A nanobody against a UbiC transcription regulator-associated domain

The starting design is a 117-residue nanobody (VHH) modelled against a UbiC transcription regulator-associated domain-containing protein from Gammaproteobacteria, of which the sequence below may be a single domain. All structures and binding outcomes here come from computation, not from experiment.

Target sequence: MLRPASAHVAEAFGINEGENVIHLRTLRRVNGVALCLIDHYFADLRFWPVLQTFSHGSLHDLLRDRLDVELTRVRTKISARRAQAKESKLLEIPNMAPLLCVRTLNSREGESLTAEYSVSLTRADMIEFTMEH

Starting nanobody: QVQLQESGGGLVQAGGSLRLSCAASGSSTRFDTMGWYRQAPGKQRELVAVIVDGDGYYADSVKGRFTISRDNAKNTVYLQMDSLRPEDTAVYYCNAQRYRPRIEFYWGQGTQVTVSS

Computed backbone of the complex, before any changes:
């Protein structure tokens, strides 16, 4: 759906707060267990016709298959916080449970402009991040 | 520096038609997308139609009644509104977007469309 950009979404794209962006929220389950709540943002309305068709599966596979858009990670910020009431309900976890908040900027392959900004809230008790340098 | 000017709004009876125009001017008028949004009193601004690579995409509430088109030579986007309903009453805003070298959004001042029953 199209929603006005909040301050940090606007900053991610280098646009003014309140400009309309595409917002898609997904809930990822593994073996029936709610793992991760992801908010996906796109500023380029050329994605909108295809993103409206998304119902299940891999969002990035949809973009690759339908638009020939290959996304690469540019920057990832990881922080921790406690779940608030709404998040606890959606993720089926206790109130104040620890979450990892992962904010990711993705660009199209070969480009520097941000194509996608995503914010994921993941159960901290069920995730391990691996980084190799 | 970029200016969008809407025209063609007004008062019309239900079932009637209007054609909105939005002309772009300024230092650069090459836009990746152009579109129309509307806002009724007390409601959030909503997308009506957007034109992407010459193809029009529409909100469900206007499909089959509204047609968006673009004349790139004139830097103008049009909204043909047919079979108008009282629910279409709103201020209609033109929008244009450029994605390079940076993402920029441009808005017109709006034109009132009023559909009487």
């Amino acid at each position: 759906m199209l929603r006005p950009a909040s301050a940090h979404v606007a900053e991610a794209f280098g646009i003014n707060e309140g400009e309309n962006v595409i917002h898609l929220r997904t809930l990822r389950r593994v073996n029936g267990v709610a793992l991760c709540l992801i908010d996906h943002y796109f500023a380029d309305l050329r994605f909108w016709p295809v993103l409206q068709t998304f119902s299940h599966g891999s969002l990035h596979d949809l973009l690759r298959d339908r638009l020939d858009v290959e996304l690469t990670r540019v920057r990832t910020k990881i922080s921790a916080r406690r779940a608030q009431a709404k998040e606890s309900k959606l993720l089926e976890i206790p109130n104040m449970a620890p979450l990892l908040c992962v904010r990711t900027l993705n660009s199209r392959e070969g480009e520097s402009l941000t194509a996608e900004y995503s914010v994921s809230l993941t159960r901290a008790d069920m995730i391990e991040f691996t980084m190799e340098h | 520096q970029v200016q969008l000017q809407e025209s063609g709004g007004g008062l019309v009876q239900a079932g009637g038609s209007l054609r909105l125009s939005c002309a772009a001017s300024g230092s650069s008028t090459r836009f990746d997308t152009m579109g129309w949004y509307r806002q009724a009193p007390g409601k959030q601004r909503e997308l009506v139609a957007v034109i992407v690579d010459g193809d029009g995409y529409y909100a469900d509430s206007v499909k089959g009644r509204f047609t968006i088109s673009r004349d790139n030579a004139k830097n103008t986007v049009y909204l043909q509104m047919d079979s108008l309903r009282p629910e279409d009453t709103a201020v209609y805003y033109c929008n244009a977007q450029r994605y390079r070298p940076r993402i920029e959004f441009y808005w017109g001042q709006g034109t009132q469309v009023t559909v009487s029953s």

Residues are numbered sequentially along each chain, not by an antibody scheme. In CDR3, Q97 rests on target L45, while Y99 lies against target D44 and R46 and hydrogen-bonds to the backbone of target L45. R100 pairs with target E111 but sits near the like charges of target R46 and R108. I103 contacts target F13, I15 and A43, and F105 contacts target I15 and E19.

Elsewhere on the nanobody, D32 in CDR1 forms a salt bridge with target R46. In CDR2, V52 also meets that arginine and Y57 covers target P49. From the framework, L47 touches target L2 and W107 hydrogen-bonds to target E19.

Each variant is made from the template, meaning the best design so far, and its mutations are carried forward only if it improves on that template.

1. For I103E, predicted binding is greatly weakened relative to the template, which is still the starting design. The isoleucine sits against the nonpolar target residues F13, I15 and A43, and with glutamate the model cannot place the nanobody reliably. Burying a carboxylate in this patch is probably costly.

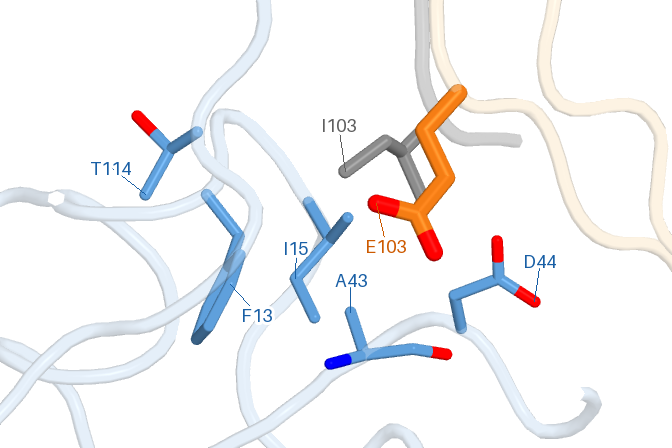
I103E laid onto the earlier design's pose, with the old side chain gray, the new one orange, and target residues including F13, I15 and A43 blue. Here and below, any dashes link polar atoms that lie close in one sampled model; the discussion ignores those that don't recur across predictions.

2. When Y99R is introduced into the template, predicted binding improves. The arginine gives up the tyrosine's hydrogen bond to the target L45 backbone, but forms a salt bridge with target D44 and reaches target L113. Binder Y37 and V50 gain hydrophobic contacts, while binder D32 loses its pairing with target R46. The gains apparently outweigh the losses and the new positive charge beside target R46. This variant becomes the template.

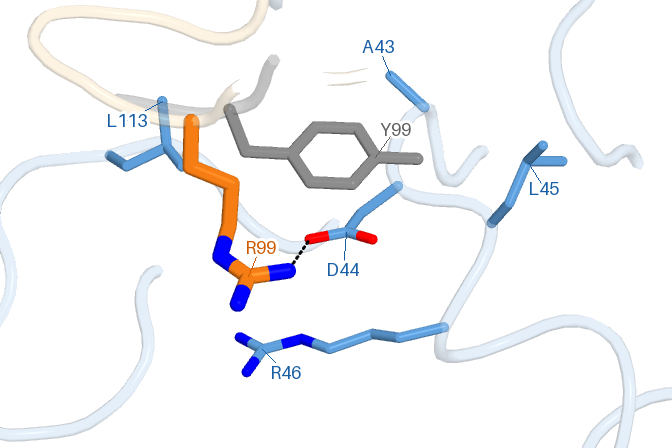
Y99R beside target D44, L45, R46 and L113.

3. Y57M is expected to leave the nanobody binding much less tightly. The tyrosine covers P49 on a target helix, whereas the methionine variant has no dependable placement. Aromatic rings stack well on proline, and a flexible chain may be a poor substitute.

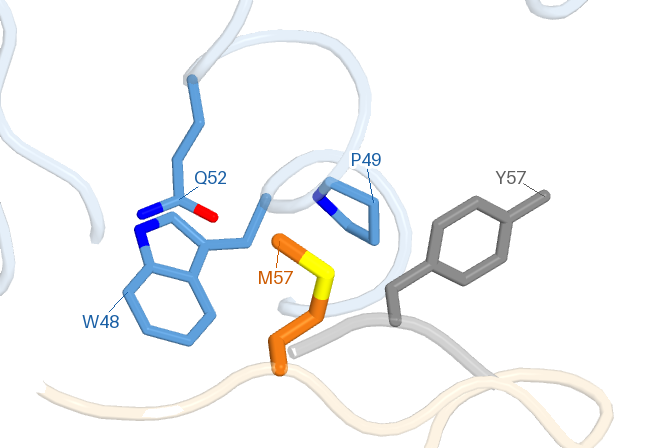
Y57M near target W48, P49 and Q52.

4. With T33D, the computed outcome is far weaker binding than the template's. This CDR1 threonine only grazes target D44, L45 and R46, yet the aspartate leaves the complex uncertain. Repulsion from target D44, or the cost of shielding a charge from water, could be responsible.

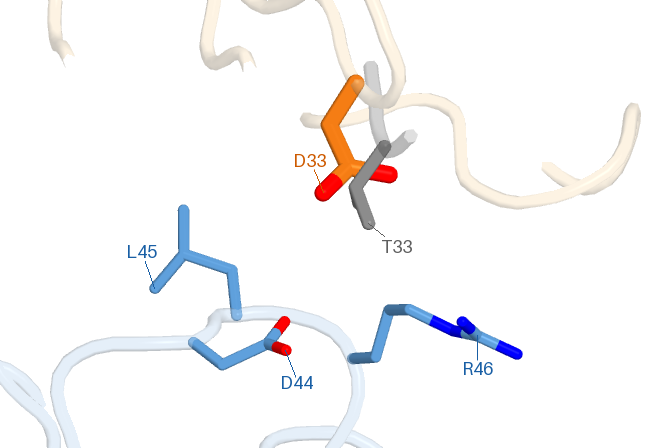
T33D next to target D44, L45 and R46.

5. When Y57F/R102L is introduced, predicted binding declines sharply. In the template, Y57 rests on target P49 and R102 brushes target G14 and L113. The variant yields no trustworthy arrangement, so the loss of the tyrosine hydroxyl cannot be separated from the loss of the CDR3 charge.

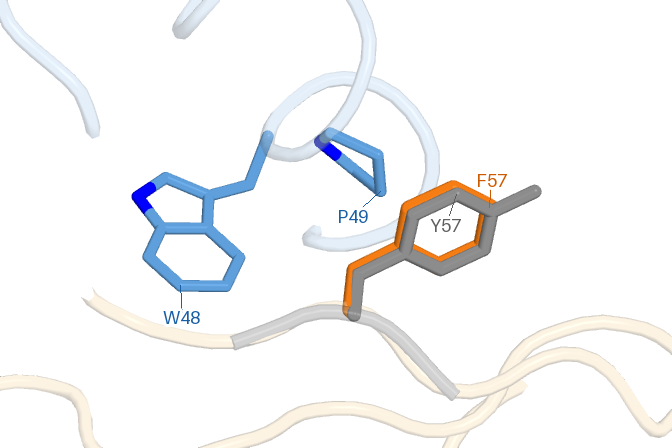
Y57F laid onto the earlier design's pose, with target W48 and P49.

6. F105W is predicted to leave the nanobody holding the target far less tightly. The phenylalanine lies against target I15 and E19, and with tryptophan no clear binding position emerges. The wider, rigid indole may not fit the space available there.

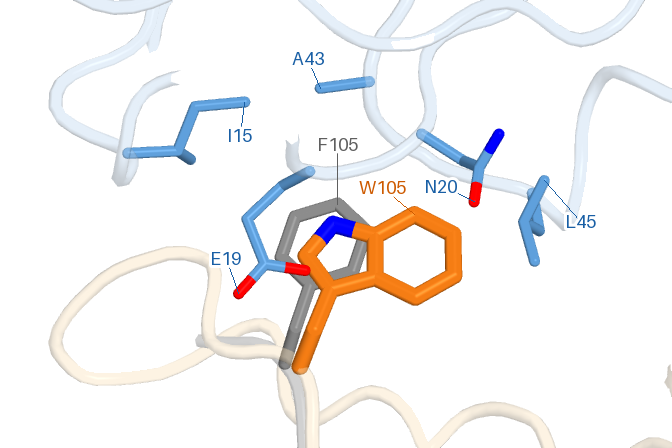
F105W among target I15, E19, N20, A43 and L45.

7. For R99E/I103T, predicted binding is greatly weakened. The first mutation reverses the charge that pairs with target D44, and the second shortens and adds polarity to a side chain that now lies on target A43 and D44. The model cannot settle on a complex. Either change is a plausible cause, and this variant does not distinguish them.

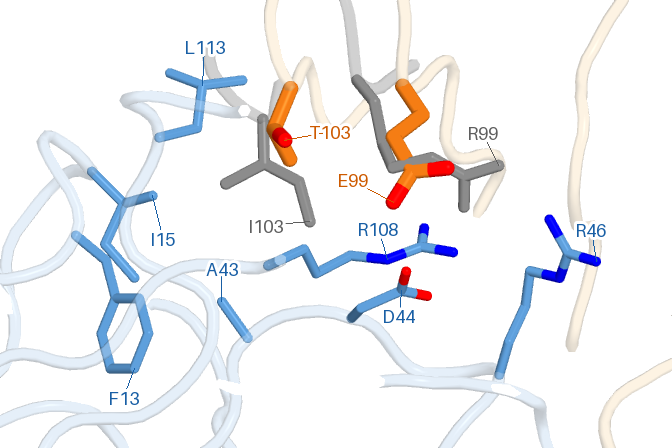
R99E/I103T with target residues including A43, D44, R46 and L113.

8. When R100G is introduced, modelled binding improves. In this template the arginine has no stable target partner, and the glycine only skims target L113. Binder R99 even loses some packing against target D44, so the contacts do not explain the gain. Removing an unpaired charge or freeing the CDR3 backbone may help. The new template carries Y99R/R100G.

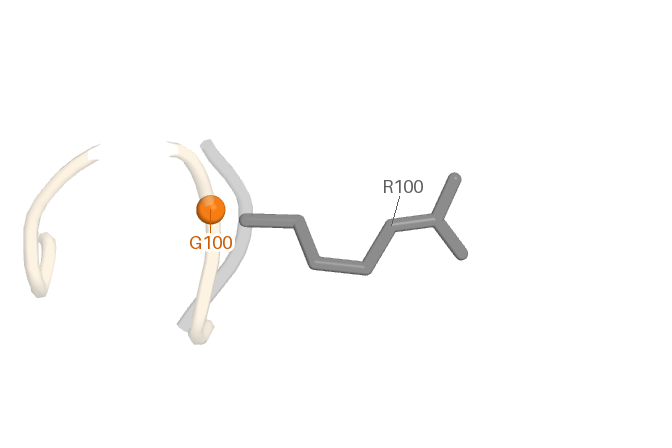
R100G, with no target residue close enough to be drawn.

9. F105V is expected to leave binding much weaker. The template's ring spans target I15, E19 and A43, while the valine variant cannot be positioned with confidence. A short, branched side chain probably lacks the reach to cover that surface.

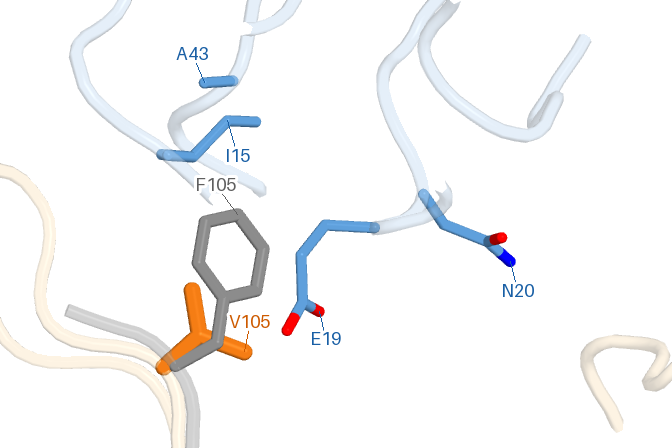
F105V near target I15, E19, N20 and A43.

10. With G100M, predicted binding is weakened relative to the template. Methionine makes firm contact with target L113, which glycine hardly reaches, and binder R99 gains a salt bridge to target E111 while nearing target R108. However, binder T33 and Y37 both lose target L45, and Y37 also loses target L2. The local gain seems to come at the expense of packing elsewhere.

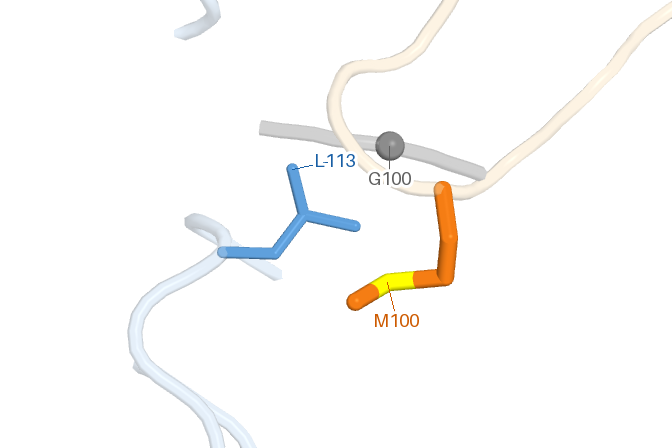
G100M beside target L113.

11. When Y57F/N95D is introduced, predicted binding falls steeply. Y57 loses its hydroxyl near target P49, and N95, which lies just at the edge of target L45, acquires a negative charge. No reliable complex results. Both variants containing Y57F fare badly, but each has a second mutation, so the effect of phenylalanine alone is unknown.

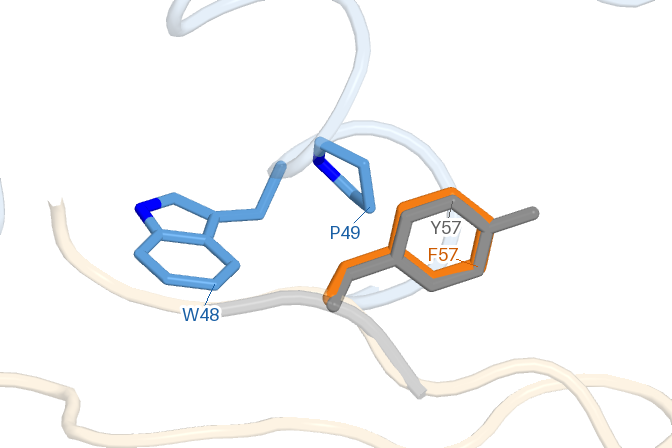
Y57F laid onto the earlier design's pose, near target W48 and P49.

12. V50Y is predicted to leave the nanobody far less tightly bound. The valine fits against target L45, W48 and P49, and the tyrosine keeps only W48 and P49. Binder Y37 also loses target L2 and L45, and binder L47 loses target W48. The large ring probably pries this hydrophobic cluster apart, and salt bridges gained from binder D32 to target R46 and from binder R99 to target E111 do not compensate.

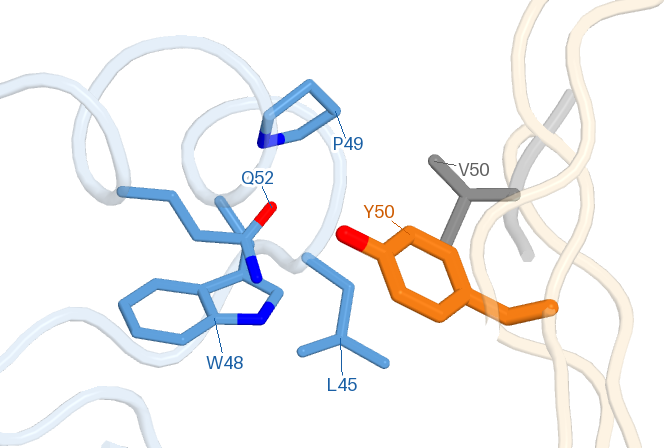
V50Y among target L45, W48, P49 and Q52.

13. For Y58M, predicted binding is essentially unchanged. Y58 makes a backbone hydrogen bond to target Q52, whereas methionine lies only loosely near target W48 and Q52. Binder R99 gains a pairing with target E111, binder I103 reaches target L113, and binder Q97 slips off target D44. The ring at position 58 appears dispensable, but with no improvement the template keeps it.

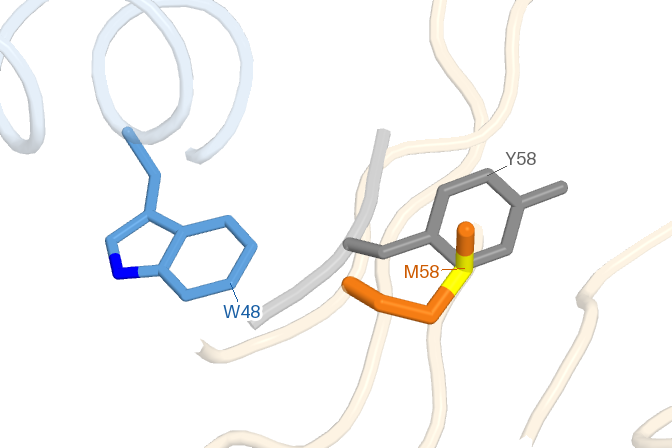
Y58M next to target W48.

14. When Q97W/F105D is introduced, computed binding declines sharply. Q97 hydrogen-bonds to the backbone of target A43 and L45, a role that a bulky indole is unlikely to fill. F105D replaces the ring on target I15, E19 and A43 with an acid that could repel E19. The variant has no credible placement, and either mutation might account for that.

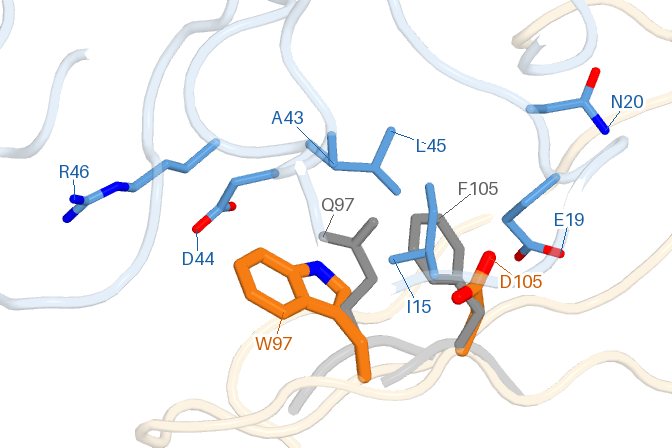
Q97W/F105D laid onto the earlier design's pose, with target residues including E19, A43 and L45.

15. R99Y/F105R is expected to leave the nanobody binding more tightly. The restored Y99 gives up the salt bridge to target D44, but lies against target D44, R46 and L113, regains the hydrogen bond to the L45 backbone, and removes a like charge beside R46. R105 trades the ring's packing for a salt bridge with target E19 and a hydrogen bond to the backbone of target N20. Binder T33 gains target R46, while binder V50 and Q97 each lose some contact. The credit belongs to the pair, and both mutations enter the template.

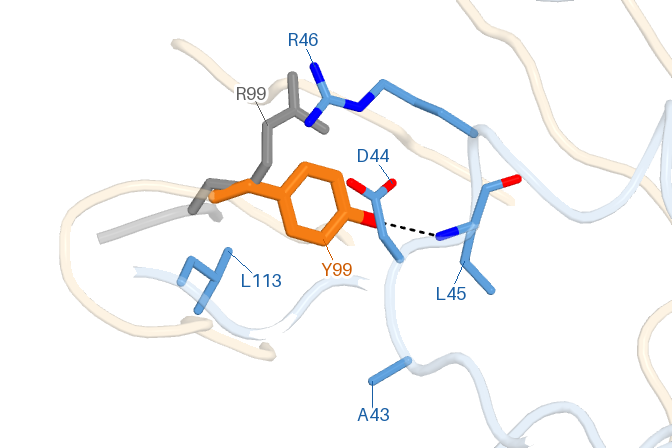
R99Y beside target D44, L45, R46 and L113.

16. With G100M in this template, predicted binding is greatly weakened. Methionine again settles on target L113. Binder I103 shifts from target A43 to I15, binder R105 gains a bond to the target A43 backbone, and binder A59 loses target W48. These exchanges hardly explain so large a drop, but glycine now outperforms methionine in two backgrounds, suggesting that the loop benefits from its small size or flexibility.

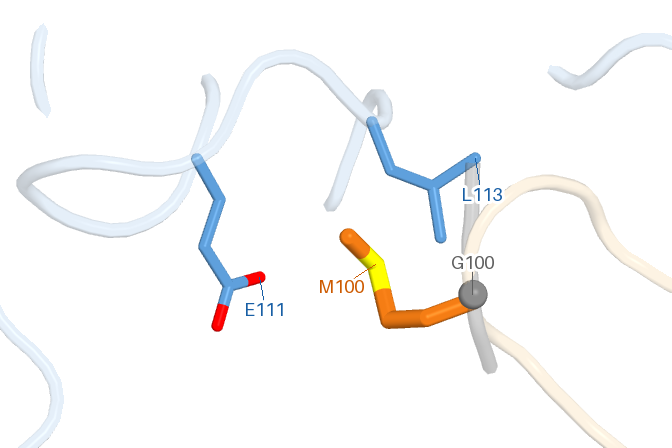
G100M near target E111 and L113.

17. When R105Y is introduced, predicted binding declines greatly. Tyrosine lies against target I15 and E19 and hydrogen-bonds to the backbone of target N20 and A43, but it cannot keep the salt bridge with E19. That charge pair appears to be worth more here than the added packing and hydrogen bonding.

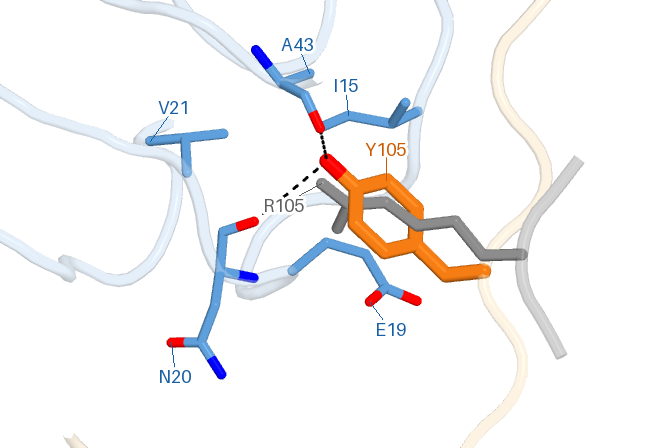
R105Y among target I15, E19, N20, V21 and A43.

18. Y57V is predicted to leave the nanobody binding far less tightly. The ring over target P49 gives way to a short side chain, and the model finds no convincing complex. As with methionine, hydrophobicity alone seems insufficient without the tyrosine's broad, flat face.

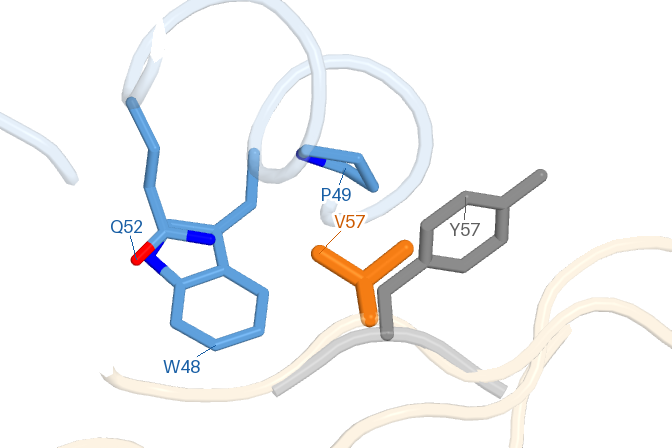
Y57V laid onto the earlier design's pose, with target W48, P49 and Q52.

The best design is variant 15, which has a confidently modelled interface and is predicted to bind far better than the starting design. Because position 99 returns to tyrosine, its net mutations are R100G/F105R.

Final nanobody: QVQLQESGGGLVQAGGSLRLSCAASGSSTRFDTMGWYRQAPGKQRELVAVIVDGDGYYADSVKGRFTISRDNAKNTVYLQMDSLRPEDTAVYYCNAQRYGPRIERYWGQGTQVTVSS

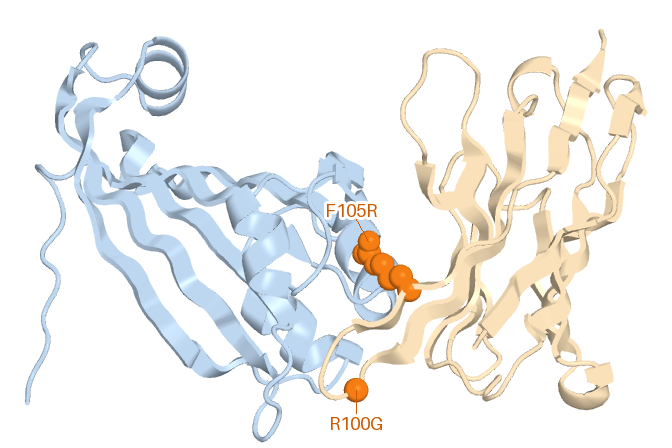
The whole final complex, with the target pale blue, the nanobody pale orange, and side chains that differ from the start as orange spheres.

The predictions favor a binder that fits closely over target L2, L45, W48 and P49. Nanobody Y37, L47, V50 and A59 supply hydrophobic packing there, with a compact side chain preferred at position 50. Position 57 favors tyrosine over target P49, while neighboring position 58 tolerates methionine.

Along target A43 to R46, the favored design uses uncharged side chains: T33 and V52 for packing, Q97 and Y99 for hydrogen bonds to the target backbone, and a nonpolar I103 against A43. Position 99 also accepts arginine, which is preferred when position 105 is phenylalanine and position 100 is arginine. The best combination, however, has tyrosine at 99, glycine at 100, and arginine at 105 to pair with target E19.

The predictions argue against acids at nanobody positions 33 and 103, tyrosine at 50, methionine or valine at 57, methionine at 100, and tryptophan, valine or tyrosine at 105. Added contacts are not enough by themselves, especially when they loosen the packing around target L45 and W48.